The target was a copper(I)-binding protein from Hyphomicrobiales.

Target sequence: MSFLPRLRALRGLATPLALALGVAFGASASSAHEFKAGSVEIEHPWSRATPPGAKVGAGYLGLKNEGSAADRLIGMASPAAERVEIHDMALDNGVMTMRPVTGGLEIPPGKTVTFKPSGLHLMLIDLKAPLKLGDKVPLTLTFEKGGKVDVYLQVDKMGATGSDDAH

Starting minibinder: QFHFKTKEQVRMAFLWFFMNLEEKITLKHIDGPDASPESRKKGDELIEKMIKIFRDFEKKFSAEPDLEKATEIAEESLKLAKDVVAQ

Structure prediction before any mutation:
Amino acid sequence: MSFLPRLRALRGLATPLALALGVAFGASASSAHEFKAGSVEIEHPWSRATPPGAKVGAGYLGLKNEGSAADRLIGMASPAAERVEIHDMALDNGVMTMRPVTGGLEIPPGKTVTFKPSGLHLMLIDLKAPLKLGDKVPLTLTFEKGGKVDVYLQVDKMGATGSDDAH
Amino acid sequence: QFHFKTKEQVRMAFLWFFMNLEEKITLKHIDGPDASPESRKKGDELIEKMIKIFRDFEKKFSAEPDLEKATEIAEESLKLAKDVVAQ
Repeated sequence: MSFLPRLRALRGLATPLALALGVAFGASASSAHEFKAGSVEIEHPWSRATPPGAKVGAGYLGLKNEGSAADRLIGMASPAAERVEIHDMALDNGVMTMRPVTGGLEIPPGKTVTFKPSGLHLMLIDLKAPLKLGDKVPLTLTFEKGGKVDVYLQVDKMGATGSDDAH
Repeated sequence: QFHFKTKEQVRMAFLWFFMNLEEKITLKHIDGPDASPESRKKGDELIEKMIKIFRDFEKKFSAEPDLEKATEIAEESLKLAKDVVAQ
């Protein structure tokens, strides 16, 4: 019996909870109300399948604040990647710009903040393995007021644009 | 053109354009309304070319520490991918 390099890479982040929650999330994630943190509803978390050897992946979702006070997305993590960041991408006249969102992402009261391929996205940096069609990628979101919520990104086909049709 | 501050951002931008280009192949040849057994065979051949371009991109890009040169690798690789879509 040998240890896989991937298992050793998880020793610093050795949370058996992530693997167990991966299975539990599969069963629990079929419930619509499990995708809520306080007043913030997490809508349709998804990703794209990646080519073999990809080192980055993207995550998309909606954050609907049904409350009367603003909240803020301040933490993101996934066992599928070394780190997760929020970036804002814009494409204007064929020129792409991208900037990190630092200090957290505000979710104004009564508003929906939408992540989409040409806009806000989660960047899964230093993927542990390619994302394959049909995978469910565990994702933990931490809100300043709403606390933690565990969801999964449903991995769609490569090149999916997914925003209006998938939601 | 890519004007980014980190290699991770360049890699994400490349992936975004690359996957959109691959979707065009899929819609035209594989899963689109005009797809046929012959067009699916051509689509599969084009997808194999895209996979080779991506593999070569990651090999060169990962080995290049200079951001400006790594950006040029991504732009050149994207041009190759665009040429595949045009076939």

All structures and outcomes here were predicted by computation, and none was measured in an experiment.

## Step 1: Gln9Trp and Met12Ile

In the binder's first helix, Gln9 touched target Met98, while Met12 lay against target Val56, Gly57, Ala58, Met98, His121 and Met123. The Gln9Trp and Met12Ile changes hurt predicted binding, so the starting design remained the parent, the best design so far. The variant could not be placed reliably on the target. Tryptophan may have been too bulky beside Met98.

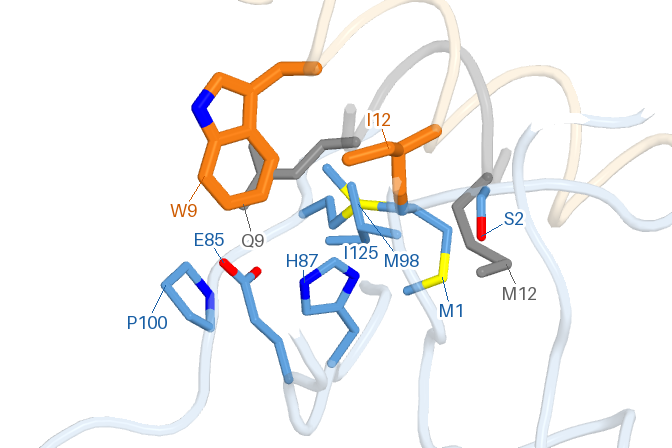
Gln9Trp and Met12Ile near target His87, Met98 and Ile125, with old side chains gray, new ones orange and target residues blue. These views use one predicted model apiece and draw its polar contacts as dashes; some don't hold up in repeat predictions, and the text doesn't count them.

## Step 2: Phe18His and Glu23Leu

Further along that helix, Phe18 rested on target Pro51 and Glu23 on target Gly159. The predicted effect of Phe18His with Glu23Leu was a decrease in binding, and both were dropped. No dependable pose emerged to show which change mattered.

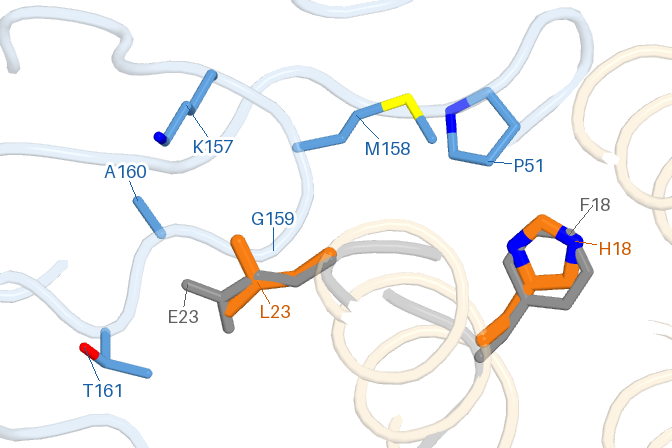
Phe18His and Glu23Leu, overlaid on the parent's pose, near target Pro51 and Gly159.

## Step 3: Met19Asn and Glu58Trp

Binder Met19 contacted target Arg48 and Met158, while Glu58, in the second helix, grazed target Gly53, Ala54 and Lys55. Relative to the parent, Met19Asn with Glu58Trp lowered predicted affinity and was not kept. The new contacts were too uncertain to explain the loss.

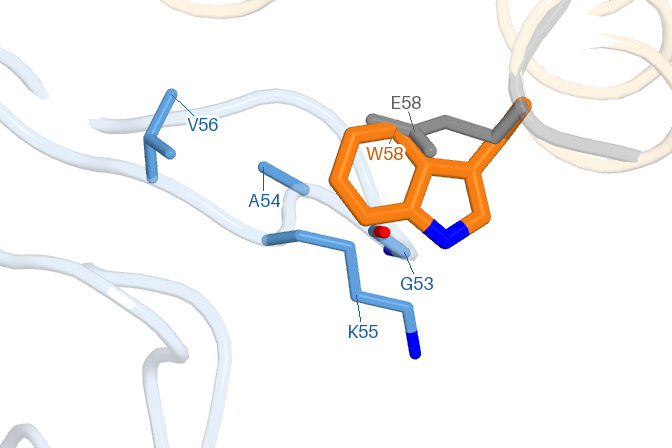
Glu58Trp, overlaid on the parent's pose, beside target Gly53 to Val56.

## Step 4: Gln1Phe and Glu58His

The binder's N-terminal Gln1 brushed target Gly94 and Met96, and its Glu58 only skimmed the target's Gly53 to Lys55 loop. The Gln1Phe and Glu58His changes hurt modelled binding, and the parent stayed. The variant had no clear placement, and such faint original contacts offered no explanation.

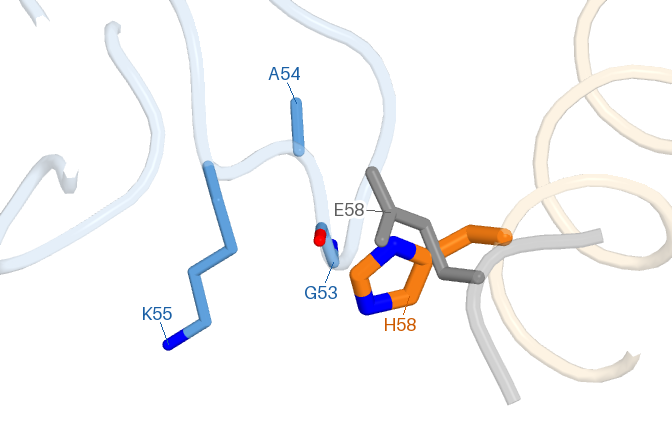
Glu58His beside target Gly53, Ala54 and Lys55.

## Step 5: Phe54Tyr and Arg55Val

In the binder's second helix, Phe54 lay on target Pro51 and Ala54, while Arg55 had no consistent partner. For Phe54Tyr with Arg55Val, the prediction was an increase in binding, and this variant became the parent. Tyr54 kept both contacts and Val55 met target Pro52. Binder Thr26 also gained a hydrogen bond to the target's Gly159 backbone. A compact nonpolar side chain plausibly suited the proline ring, though neither change was tried alone.

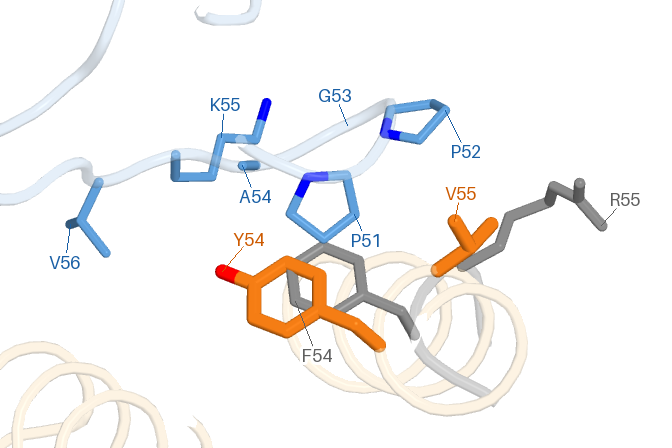
Phe54Tyr and Arg55Val beside target Pro51, Pro52 and Ala54.

## Step 6: Leu15His

Leu15, midway along the binder's first helix, sat against target Val56. With the parent as the baseline, Leu15His greatly raised predicted affinity and was carried forward. His15 still touched Val56, while binder Arg11 gained contact with that valine and binder Met19 with target Met158. Hydrogen bonds to target Arg48 and Gly159 were lost. The flat, polar ring may have fitted better against the target's strand, but the contacts did not explain so large a gain.

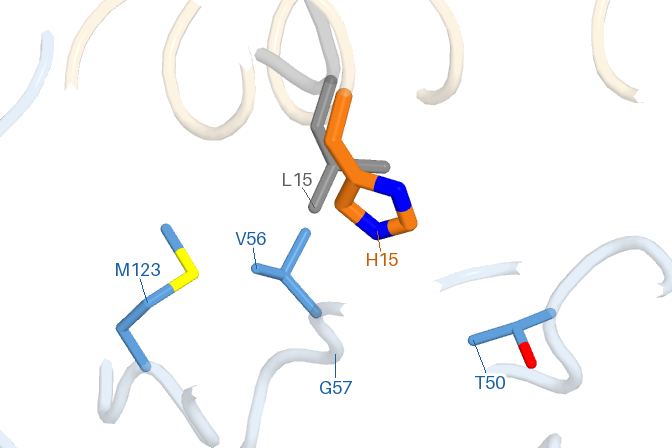
Leu15His among target Thr50, Val56, Gly57 and Met123.

## Step 7: Phe17Leu

Binder Phe17 leaned on target Leu91 and Met96. The Phe17Leu change was about neutral for predicted binding and was not kept. Leucine held Met96 but lost Leu91, suggesting that this nonpolar patch did not require an aromatic ring.

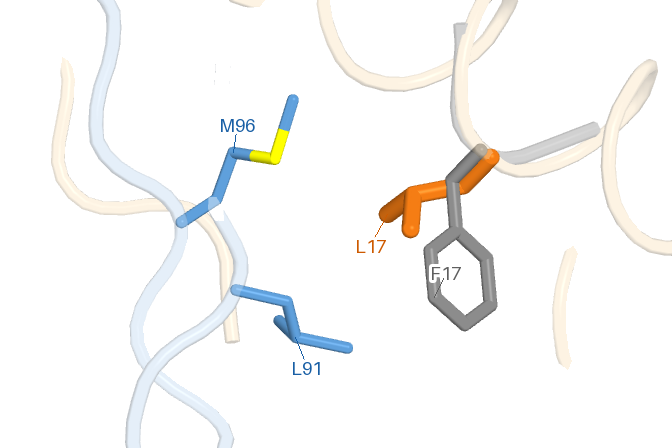
Phe17Leu beside target Leu91 and Met96.

## Step 8: Gln1Val and Trp16Leu

Binder Gln1 grazed target Gly94 to Met96. Trp16, in the first helix, touched target Met89 and Ala90 and hydrogen-bonded to the backbone of target Pro117. The computed effect of Gln1Val with Trp16Leu on binding was essentially none, so the parent stood. Val1 made no lasting contact, and Leu16 lay against target His121 and Met123. This new packing may have offset the loss of tryptophan's interactions.

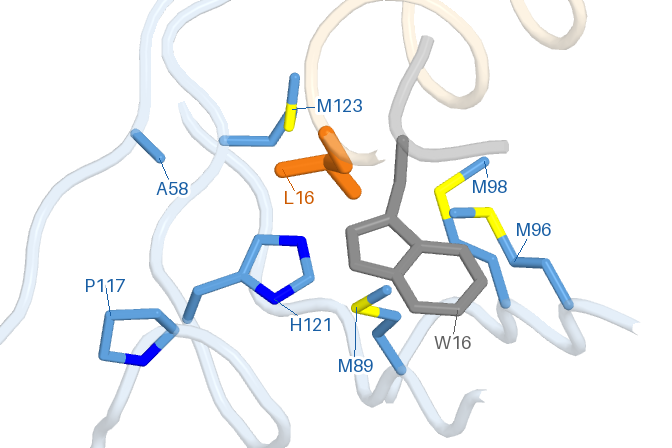
Trp16Leu among target Met89, Pro117, His121 and Met123.

## Step 9: Arg11Ala and Glu23Asp

Binder Arg11 lay along target Lys55 and Val56, while binder Glu23 formed a salt bridge with target Arg48 and touched Thr161. Against the parent, Arg11Ala with Glu23Asp sharply lowered predicted affinity and was discarded. No reliable pose was found. Alanine probably gave up arginine's packing, and the shorter aspartate may have reached Arg48 poorly, but their shares could not be separated.

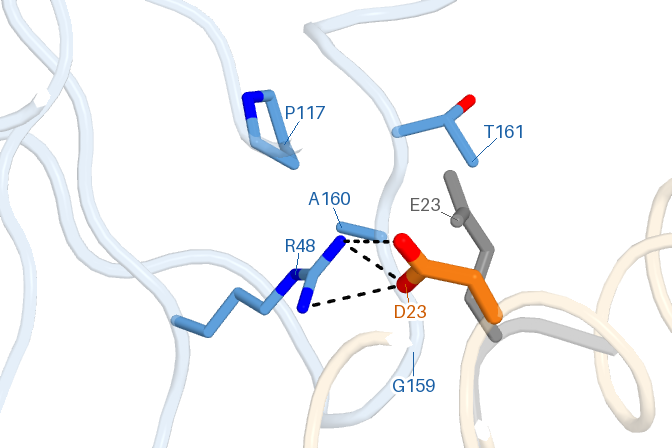
Glu23Asp near target Arg48, Gly159 and Thr161.

## Step 10: Gln9Met

Binder Gln9 rested on target Met98. The Gln9Met change was roughly neutral for modelled binding and was set aside. Methionine made only glancing contact with Met98, so its greater hydrophobicity apparently added little.

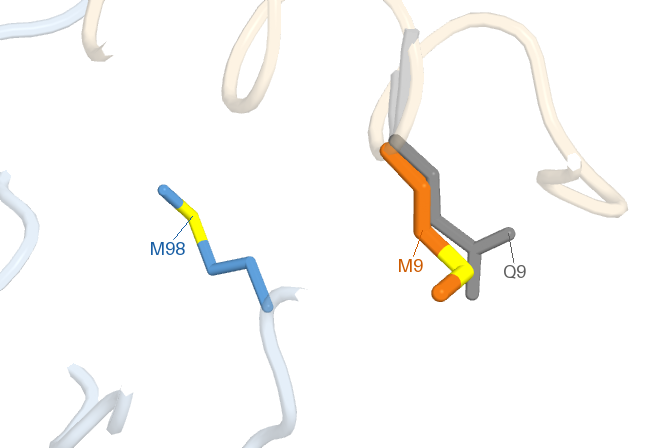
Gln9Met beside target Met98.

## Step 11: Met19Glu

Binder Met19 lay against target Arg48 and Met158. For Met19Glu, the prediction was no appreciable difference in binding, and methionine stayed. Glu19 formed a salt bridge with Arg48 and a hydrogen bond with target Tyr60. Lost packing and the cost of stripping water from a charge may have cancelled those gains.

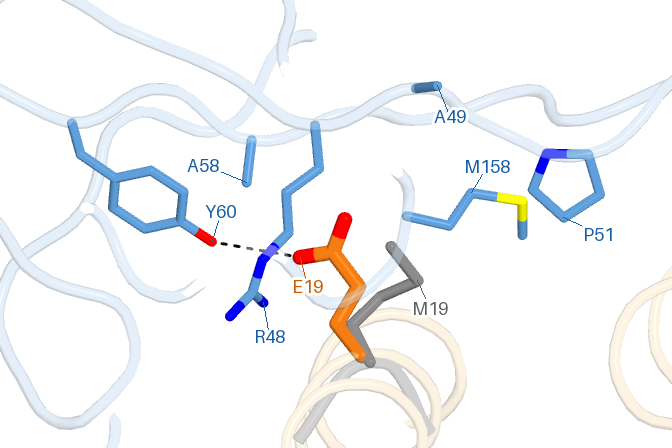
Met19Glu among target Arg48, Tyr60 and Met158.

## Step 12: Met12Ile and Ala13Leu

Binder Met12 now nestled against target His87, Met98, Met123 and Ile125, while its neighbour Ala13 scarcely reached target Met89 and Met96. Met12Ile with Ala13Leu kept predicted affinity near the parent's, and neither was adopted. Ile12 retained the same partners and Leu13 met Met89. Isoleucine thus seemed tolerated, making Gln9Trp the likelier problem in step 1, although the parent had differed then.

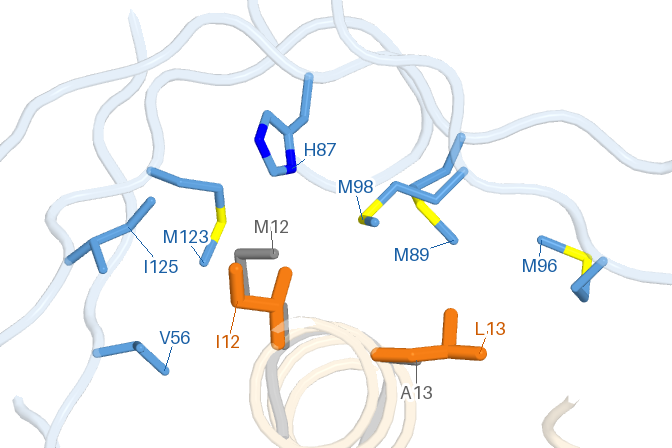
Met12Ile and Ala13Leu near target His87, Met89, Met98, Met123 and Ile125.

## Step 13: Glu8Asp and His15Gln

Binder Glu8 made a salt bridge with target Arg83 and touched Ile125, close to the target's like-charged Asp126. Binder His15 sat on target Val56. The Glu8Asp and His15Gln changes badly hurt predicted binding and were dropped. Asp8 hardly reached Arg83, while Gln15 stayed on Val56 and hydrogen-bonded to its backbone. The broken salt bridge, the missing histidine ring or both could have been responsible.

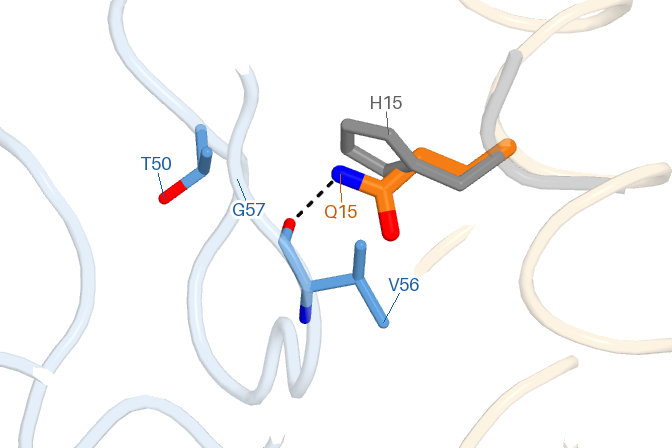
His15Gln beside target Thr50, Val56 and Gly57.

## Step 14: Glu23Val

Binder Glu23 paired with the charge of target Arg48 and touched target Thr161. With the parent as the baseline, Glu23Val lowered computed affinity, so glutamate stayed. Valine only brushed Arg48 and the target's Gly159 to Thr161 loop, and binder Met12 and Met19 lost some packing. The missing salt bridge was the likely cause.

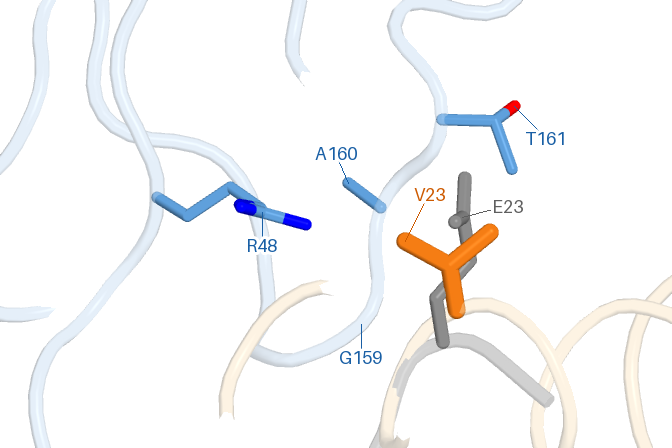
Glu23Val near target Arg48 and Gly159 to Thr161.

## Step 15: Trp16Val and Glu22Val

Binder Trp16 still contacted target Met89, Ala90 and the Pro117 backbone, and binder Glu22 lay on target Met158. The predicted effect of Trp16Val with Glu22Val was an increase in binding, and both were kept. Val16 settled against target Met98, His121 and Met123, and Val22 against target Met158 and Gly159. Binder Phe17 also reached target Met89. Smaller nonpolar side chains may have seated the helix better on this methionine-rich surface, but neither change could be credited alone.

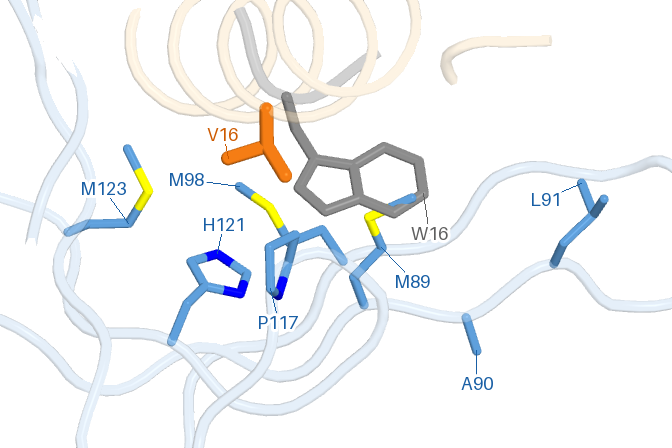
Trp16Val among target Met89, Met98, His121 and Met123.

## The resulting design

The best design came from step 15. It carried Leu15His, Trp16Val, Glu22Val, Phe54Tyr and Arg55Val, and was predicted to bind far better than the start.

Final sequence: QFHFKTKEQVRMAFHVFFMNLVEKITLKHIDGPDASPESRKKGDELIEKMIKIYVDFEKKFSAEPDLEKATEIAEESLKLAKDVVAQ

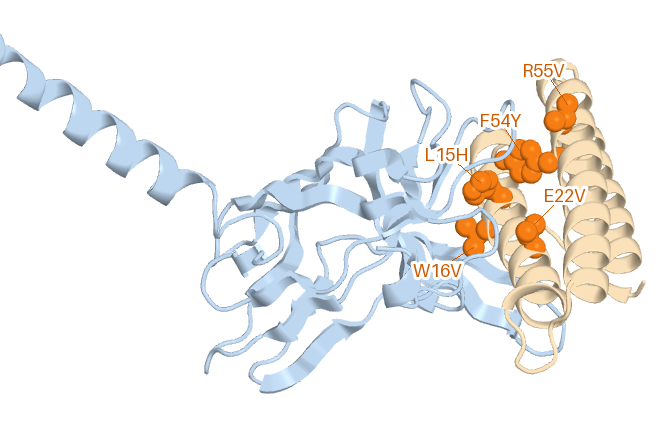
The final complex, with the target pale blue, the binder pale orange and side chains that differ from the start as orange spheres.

## What the target wanted

The predictions favored a first helix with nonpolar side chains facing the target's methionine-rich strands: methionine or isoleucine at 12, phenylalanine or leucine at 17, and valine at 16, introduced together with valine at 22 beside target Met158. Histidine at 15, against target Val56 and Gly57, gave the clearest individual gain. On either side, binder Glu8 and Glu23 paired with target Arg83 and Arg48, and the long side chain of binder Arg11 covered target Lys55 and Val56. On the second helix, Tyr54 with Val55 suited the target's Pro51 to Ala54 loop.

The predictions argued against a nonpolar residue at binder position 23. Paired changes also cautioned against shortening Glu8 or Glu23, trimming Arg11, replacing His15, or placing bulky rings at 9 or 58. Extra polar contacts, as at position 19, did not by themselves improve predicted binding.